Researcher: The target is a bacterial protein containing a T9SS type A sorting domain, and the binder is a nanobody, numbered sequentially along its chain.

Target sequence: MRTTIQPSHNTTSIAGIYPNPFNSTTMLELNLAHSGYVQVTIVNVLGREVSRPVASWHQRGTQRLMIDADYLPAGIYFVRVVTGDGFSQVRKILLLP

Starting nanobody: QVQLVESGGGLVQAGGSLRLSCAASGATFIFDAMTWFRQAPGKEREFVAAVDDSGSVTTYLPSVKGRFTISRDNAKNTVYLQMSSLKPEDTAVYYCGGVHIVTSPFPGLVRYWGQGTQVTVSS

Folding the sequences together gives this model.
């Protein structure tokens, strides 16, 4: 029996958002399986979009995307990541004063 | 069958204090955020306070900051709102809310609401 190291199967995933908690800015690390549109929105506890830091085309691979929340009050927010290949996930972020 | 039930409302003189409680039942998860909102007659629902799953990150409506304190007890699946230095403008029905992140099969945010408890502050 042979053990094979496969090339990474390209499933889009959030590798992390760090720092979290954060002041003013944080970074989304996204493993993008297919080149295409990426939308990153910040949603408040009411479920309302309050910011859209990313809304553009990105090449497949590891993408490090800045999330700038400098103008938002400190508090609890949610980051929604949607990509053209059908990926959709939400993460909680904690904005410090 | 997640249910949020508020208690602790009532009539209080201006300058007084009340402690609201909201017990959650039927959830197999810890809410990612718990919230208090209020609604006065003829007005839109207004955000009051929120607390994250750890209990350490809180936010407040500016007009209540320093007077109200939100806290939670995850062992009891309960959120509290300690209200002090109450003013007639604080008169409203207070609603508990919960936010849960769903990862599958339909990723997104699910919000839950309680039935409300009346707070009346007399001058």
């Amino acid at each position: 029996m042979r053990t094979t190291i496969q090339p990474s199967h390209n499933t889009t995933s959030i590798a992390g958002i760090y720092p979290n908690p954060f002041n003013s800015t944080t970074m989304l690390e996204l493993n993008l399986a297919h080149s295409g549109y990426v939308q990153v929105t910040i949603v408040n506890v009411l479920g309302r979009e309050v910011s859209r830091p990313v809304a553009s085309w990105h090449q497949r691979g590891t993408q490090r995307l800045m999330i700038d929340a400098d103008y938002l009050p400190a508090g609890i927010y949610f980051v929604r990541v949607v990509t053209g290949d059908g990926f959709s996930q939400v993460r909680k972020i904690l904005l410090l004063p | 069958q997640v249910q949020l039930v508020e208690s602790g409302g009532g009539l209080v003189q201006a300058g007084g204090s009340l402690r609201l409680s909201c017990a959650a039942s039927g959830a197999t998860f810890i809410f990612d955020a718990m919230t208090w909102f209020r609604q006065a007659p003829g007005k839109e629902r207004e955000f009051v306070a929120a607390v994250d799953d750890s209990g350490s990150v809180t936010t407040y409506l500016p007009s209540v900051k320093g007077r109200f304190t939100i806290s939670r007890d995850n062992a009891k699946n309960t959120v509290y709102l300690q209200m002090s230095s109450l003013k007639p403008e604080d008169t409203a029905v207070y609603y508990c809310g919960g936010v849960h992140i769903v990862t599958s099969p339909f990723p997104g945010l699910v919000r839950y609401w309680g039935q409300g408890t009346q707070v009346t502050v007399s001058s």

Where is the site?

Modeller: It is a largely hydrophobic patch. Target strands supply V43, G75, I76, F78, S88 to V90, K92 and L94, beside a loop running from N44 to R48. Every structure here is computed, and each verdict on binding is a prediction drawn from scoring a modelled interface.

Researcher: Take T to D at position 103, in CDR3. The threonine makes a backbone hydrogen bond with target Q89.

Modeller: The variant is inferior by the score, so the starting design remains the incumbent, the best so far. D103 has no steady contact. A backbone bond needs no particular side chain, so aspartate probably shifts the loop.

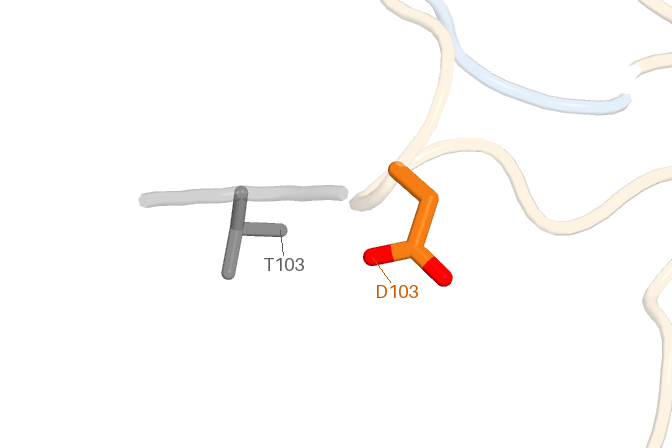
T to D at position 103, with the old binder laid onto the new pose and no target residue close enough to draw; close-ups show old side chains gray, new ones orange and target residues blue. Only one of the repeated predictions is pictured each time, with dashes for its possible hydrogen bonds; the description keeps to bonds found in a majority of the models.

Researcher: What about P to V at position 107, where the CDR3 proline rests against target S88 and Q89?

Modeller: Predicted binding is far weaker. Valine keeps both contacts and adds target V90, but binder T103 loses its hydrogen bond and binder I101 leaves target K92. Proline's rigid ring may hold the loop in shape for its neighbours.

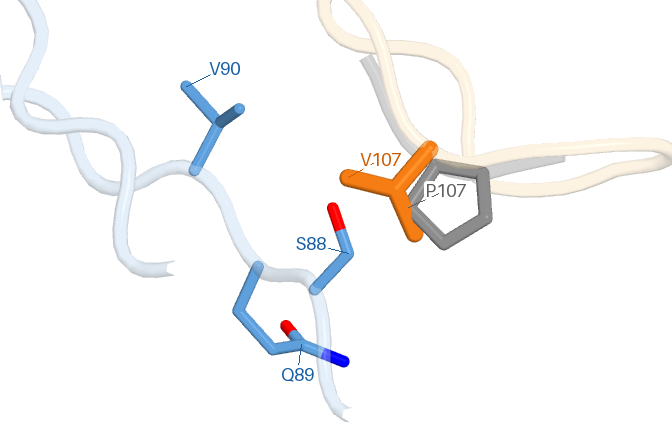
P to V at position 107, with target S88, Q89 and V90.

Researcher: And L to F at position 109? This CDR3 leucine nestles among target V43, F78 and V90.

Modeller: It is inferior by the score. Phenylalanine gives up all three and touches target G47 instead, although binder D32 gains a backbone hydrogen bond to target K92. The flat ring seems to fit this hydrophobic spot less well than branched leucine.

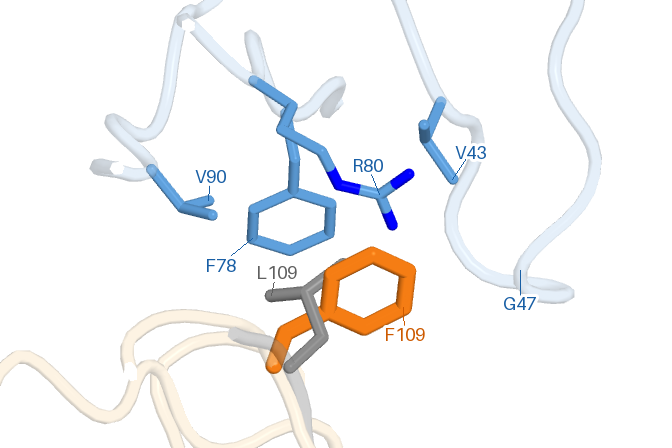
L to F at position 109, with target V43, G47, F78, R80 and V90.

Researcher: In CDR2, D53 forms a salt bridge with target K92. How does D to T at position 53 fare?

Modeller: Predicted binding is stronger, and this becomes the incumbent. T53 hydrogen-bonds to target K92, as does the backbone of binder D32. Binder D52 loses its own salt bridge, and T59 stops packing against target G75. Perhaps neutral partners suit the lysine better than two adjacent acids, which repel each other and are costly to strip of water.

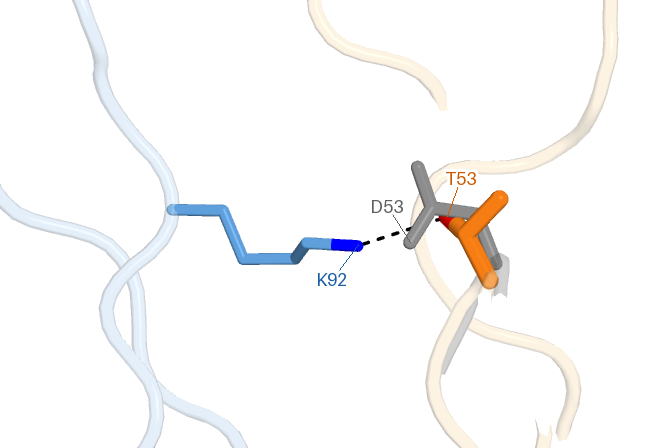
D to T at position 53, with target K92.

Researcher: One step combines D to M at position 32, T to D at 59 and L to F at 109. D32 has that bond to target K92, T59 hydrogen-bonds to the backbone of target A74, and L109 has its hydrophobic trio.

Modeller: The combination is far inferior by the score. No reliable pose emerges, so there are no contacts to read. F109 is unfavourable alone, but the other edits may contribute.

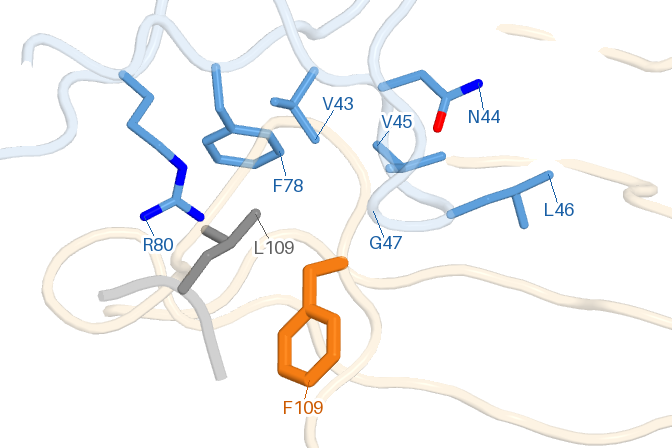
L to F at position 109, with the variant laid onto the earlier pose, near target V43, N44 to G47, F78 and R80.

Researcher: What of S to G at position 56, a CDR2 serine with no steady target contact?

Modeller: Predicted binding is essentially unchanged, and the incumbent stays. Glycine makes no lasting contact either, so the hydroxyl appears dispensable.

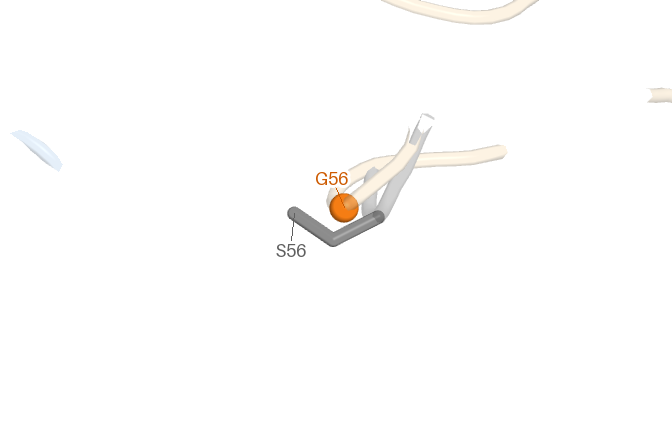
S to G at position 56, with no target residue close enough to draw.

Researcher: CDR3's V102 also lacks a steady contact. What does V to I at position 102 do?

Modeller: The two are about level by the score, so valine stays. Isoleucine's extra carbon finds no lasting partner on the target.

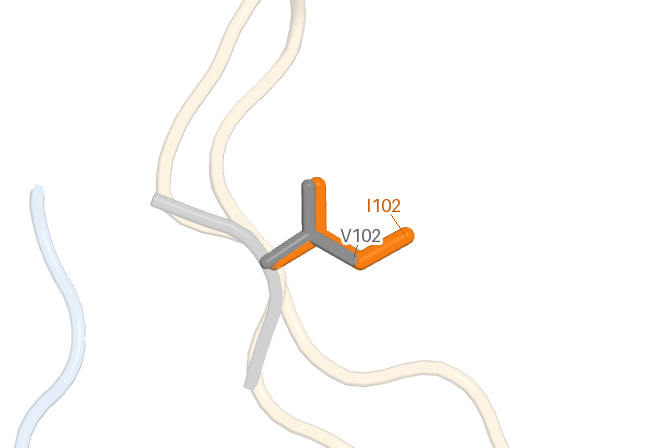
V to I at position 102, with no target residue near enough to show.

Researcher: Consider V to M at position 57, P to S at 107 and L to M at 109. V57 lies against target G75 and L94, P107 against target S88 and Q89, and L109 against its usual three.

Modeller: Together they make predicted binding far weaker. M57 trades target G75 for I76. S107 leaves target S88 and hydrogen-bonds to the backbone of V90, while M109 loses its packing against V90. Binder I101 leaves target R91, and binder T103 again loses its hydrogen bond. That echoes the earlier proline replacement, though no single edit can be blamed.

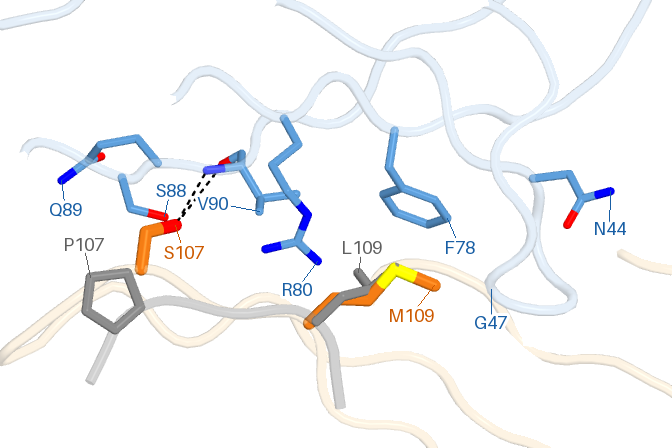
L to M at position 109 and P to S at 107, with target N44, G47, F78, R80 and S88 to V90.

Researcher: How about D to S at position 52, V to P at 57 and L to R at 109? D52 touches target I76 and L94, and the other two sit as before.

Modeller: By the score this is far inferior, and it yields no dependable pose. Arginine would bring charge into a hydrophobic spot, and proline could distort CDR2, but both explanations are conjecture.

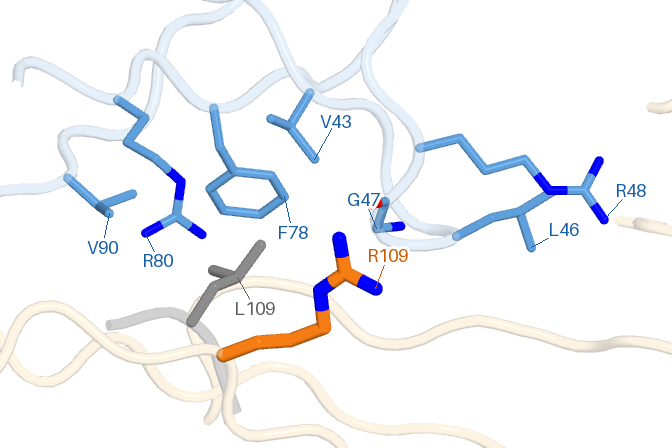
L to R at position 109, with the variant laid onto the earlier pose, near target V43, L46 to R48, F78, R80 and V90.

Researcher: Another step has A to D at position 33, V to T at 57 and L to M at 109. A33, in CDR1, touches target I76, while V57 and L109 have the same partners as before.

Modeller: Predicted binding is much weaker, with no trustworthy pose. Two edits put polar groups where nonpolar side chains meet hydrophobic target surface. That is a plausible cost, but it cannot be separated from the methionine's effect.

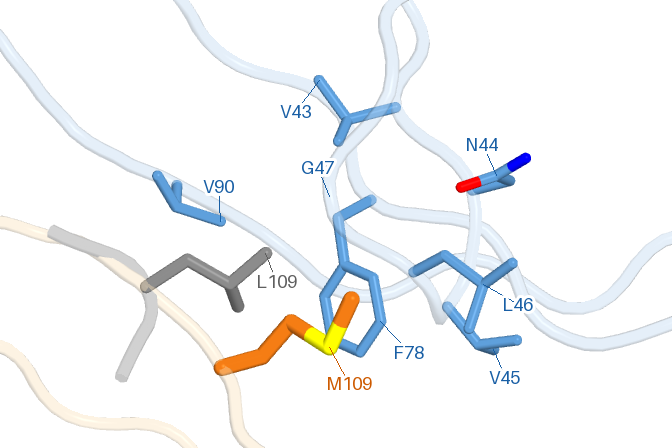
L to M at position 109, with target V43, N44 to G47, F78 and V90.

Researcher: Now A to V at position 33, V to F at 110 and R to F at 111. A33 touches target I76, and V110 has no steady partner. R111 leans on target L46 and hydrogen-bonds to its backbone.

Modeller: This is superior by the score, and all three edits enter the incumbent. V33 reaches target F78 as well as I76. F111 spreads across target V43, V45, L46, G47 and F78, while F110 has no steady contact. Binder D52 regains its salt bridge but leaves target I76 and L94, binder T59 returns to target G75, and binder D32 loses its hydrogen bond. Broader hydrophobic coverage is the likely benefit, though no edit is isolated.

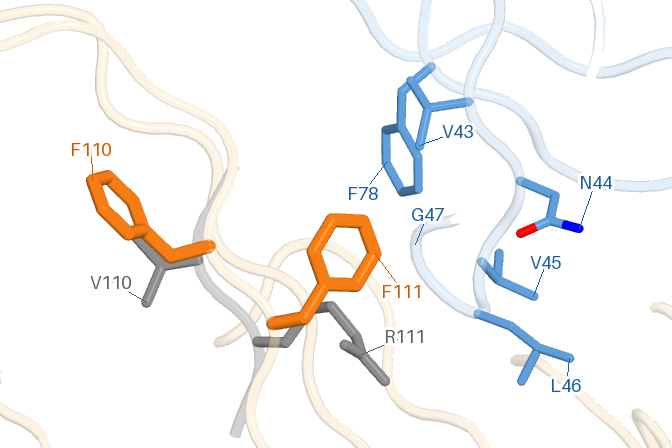
R to F at position 111 and V to F at 110, with target V43, N44 to G47 and F78.

Researcher: CDR3's G108 only grazes target V90. What happens with G to S at position 108?

Modeller: Predicted binding is far weaker. Serine has no steady contact, and so small a contact change doesn't explain the drop. The loop may need backbone angles that glycine adopts most easily.

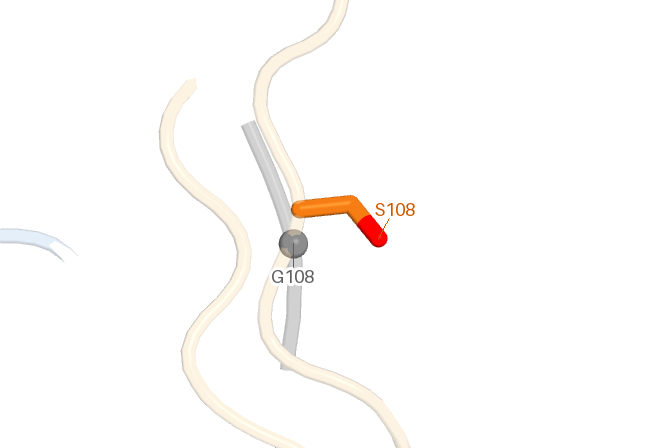
G to S at position 108, with no target residue close enough to draw.

Researcher: And G to V at position 108, from that same grazing glycine?

Modeller: That too is far inferior by the score. Valine finds no steady partner, binder T103 loses its bond to target Q89, and binder F111 leaves target V43. With polar and nonpolar replacements both costly, loop geometry is the likelier cause.

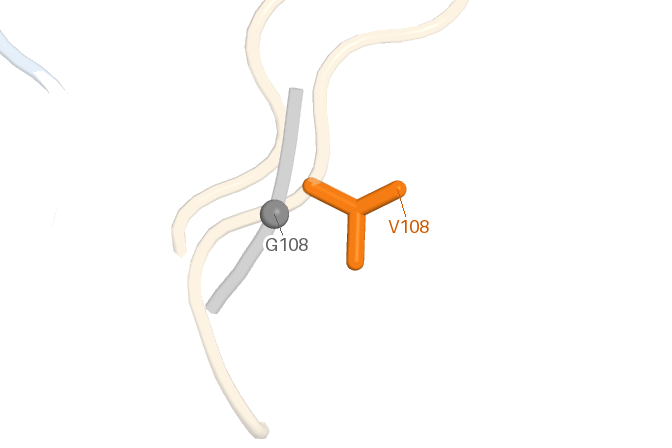
G to V at position 108, with no target residue near enough to show.

Researcher: In CDR1, D32 now just brushes target K92. What about D to P at position 32?

Modeller: Predicted binding is weaker. Proline brushes the lysine too, so the contacts offer no explanation. It may constrain CDR1 awkwardly, or the lost negative charge may matter.

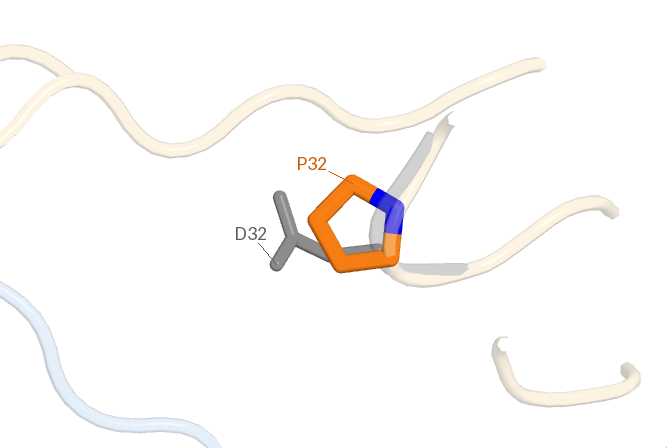
D to P at position 32, with no target residue close enough to draw.

Researcher: How does G to S at position 55 fare? This CDR2 glycine has no steady target contact.

Modeller: It is superior by the score and becomes the incumbent. S55 has no steady contact itself, but target K92 gains hydrogen bonds from binder S54 and the D32 backbone, plus packing from D52. Binder V57 loses a contact with target I76. Serine may settle CDR2 into a shape that better surrounds the lysine.

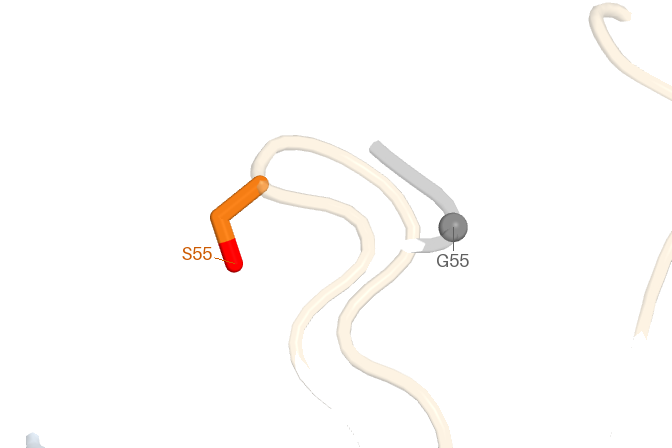
G to S at position 55, with the old binder laid onto the new pose and no target residue close enough to draw.

Researcher: And D to Y at position 32, with the aspartate's backbone again bonded to target K92?

Modeller: Predicted binding is far weaker. Tyrosine makes no steady contact, binder S54 loses its bond to the lysine, and binder F111 leaves target V43 and F78. New packing of binder D52 on target I76 and binder I101 on target K92 doesn't compensate. Every replacement tried here removes the negative charge, which may matter near the lysine, and this bulky ring may also shift the pose.

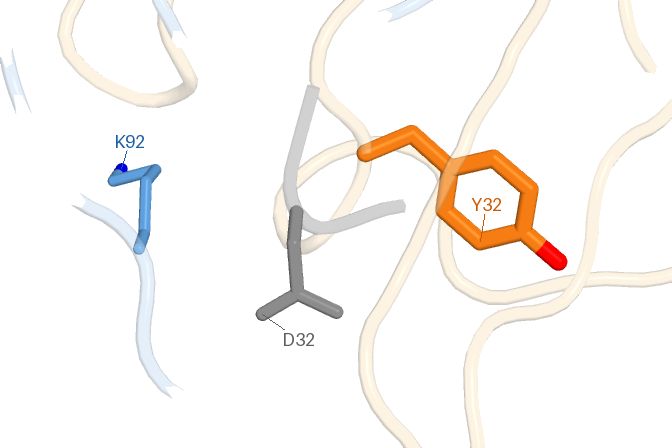
D to Y at position 32, with target K92.

Researcher: Which design is best overall?

Modeller: The incumbent carrying V33, T53, S55, F110 and F111. Its predicted binding is far stronger than the starting design's, and its interface is modelled with confidence.

Its sequence: QVQLVESGGGLVQAGGSLRLSCAASGATFIFDVMTWFRQAPGKEREFVAAVDTSSSVTTYLPSVKGRFTISRDNAKNTVYLQMSSLKPEDTAVYYCGGVHIVTSPFPGLFFYWGQGTQVTVSS

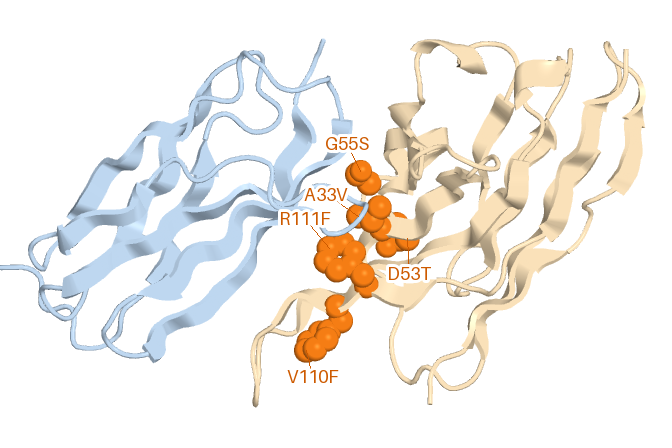
The whole final complex, with the target pale blue, the binder pale orange and side chains that differ from the start as orange spheres.

Researcher: So what does this target want from a binder?

Modeller: The predictions favour hydrophobic cover over target V43, I76, F78 and V90, supplied by binder V33, V99, I101, L109 and F111. Binder V57 covers target L94, and framework F37 and F47 meet target L46 and V45. Framework E44 pairs with target R48, though the like-charged binder R45 lies close by.

Around target K92, they favour one salt bridge, from binder D52, with hydrogen bonds from S54 and the D32 backbone. Threonine at 53 and serine at 55 seem to help that arrangement. In CDR3 they favour keeping P107 and G108, probably for loop shape, and T103 for its backbone bond to target Q89.

They argue against replacing binder L109 or D32, adding a side chain at 108 and, more tentatively, putting charge against the hydrophobic patch.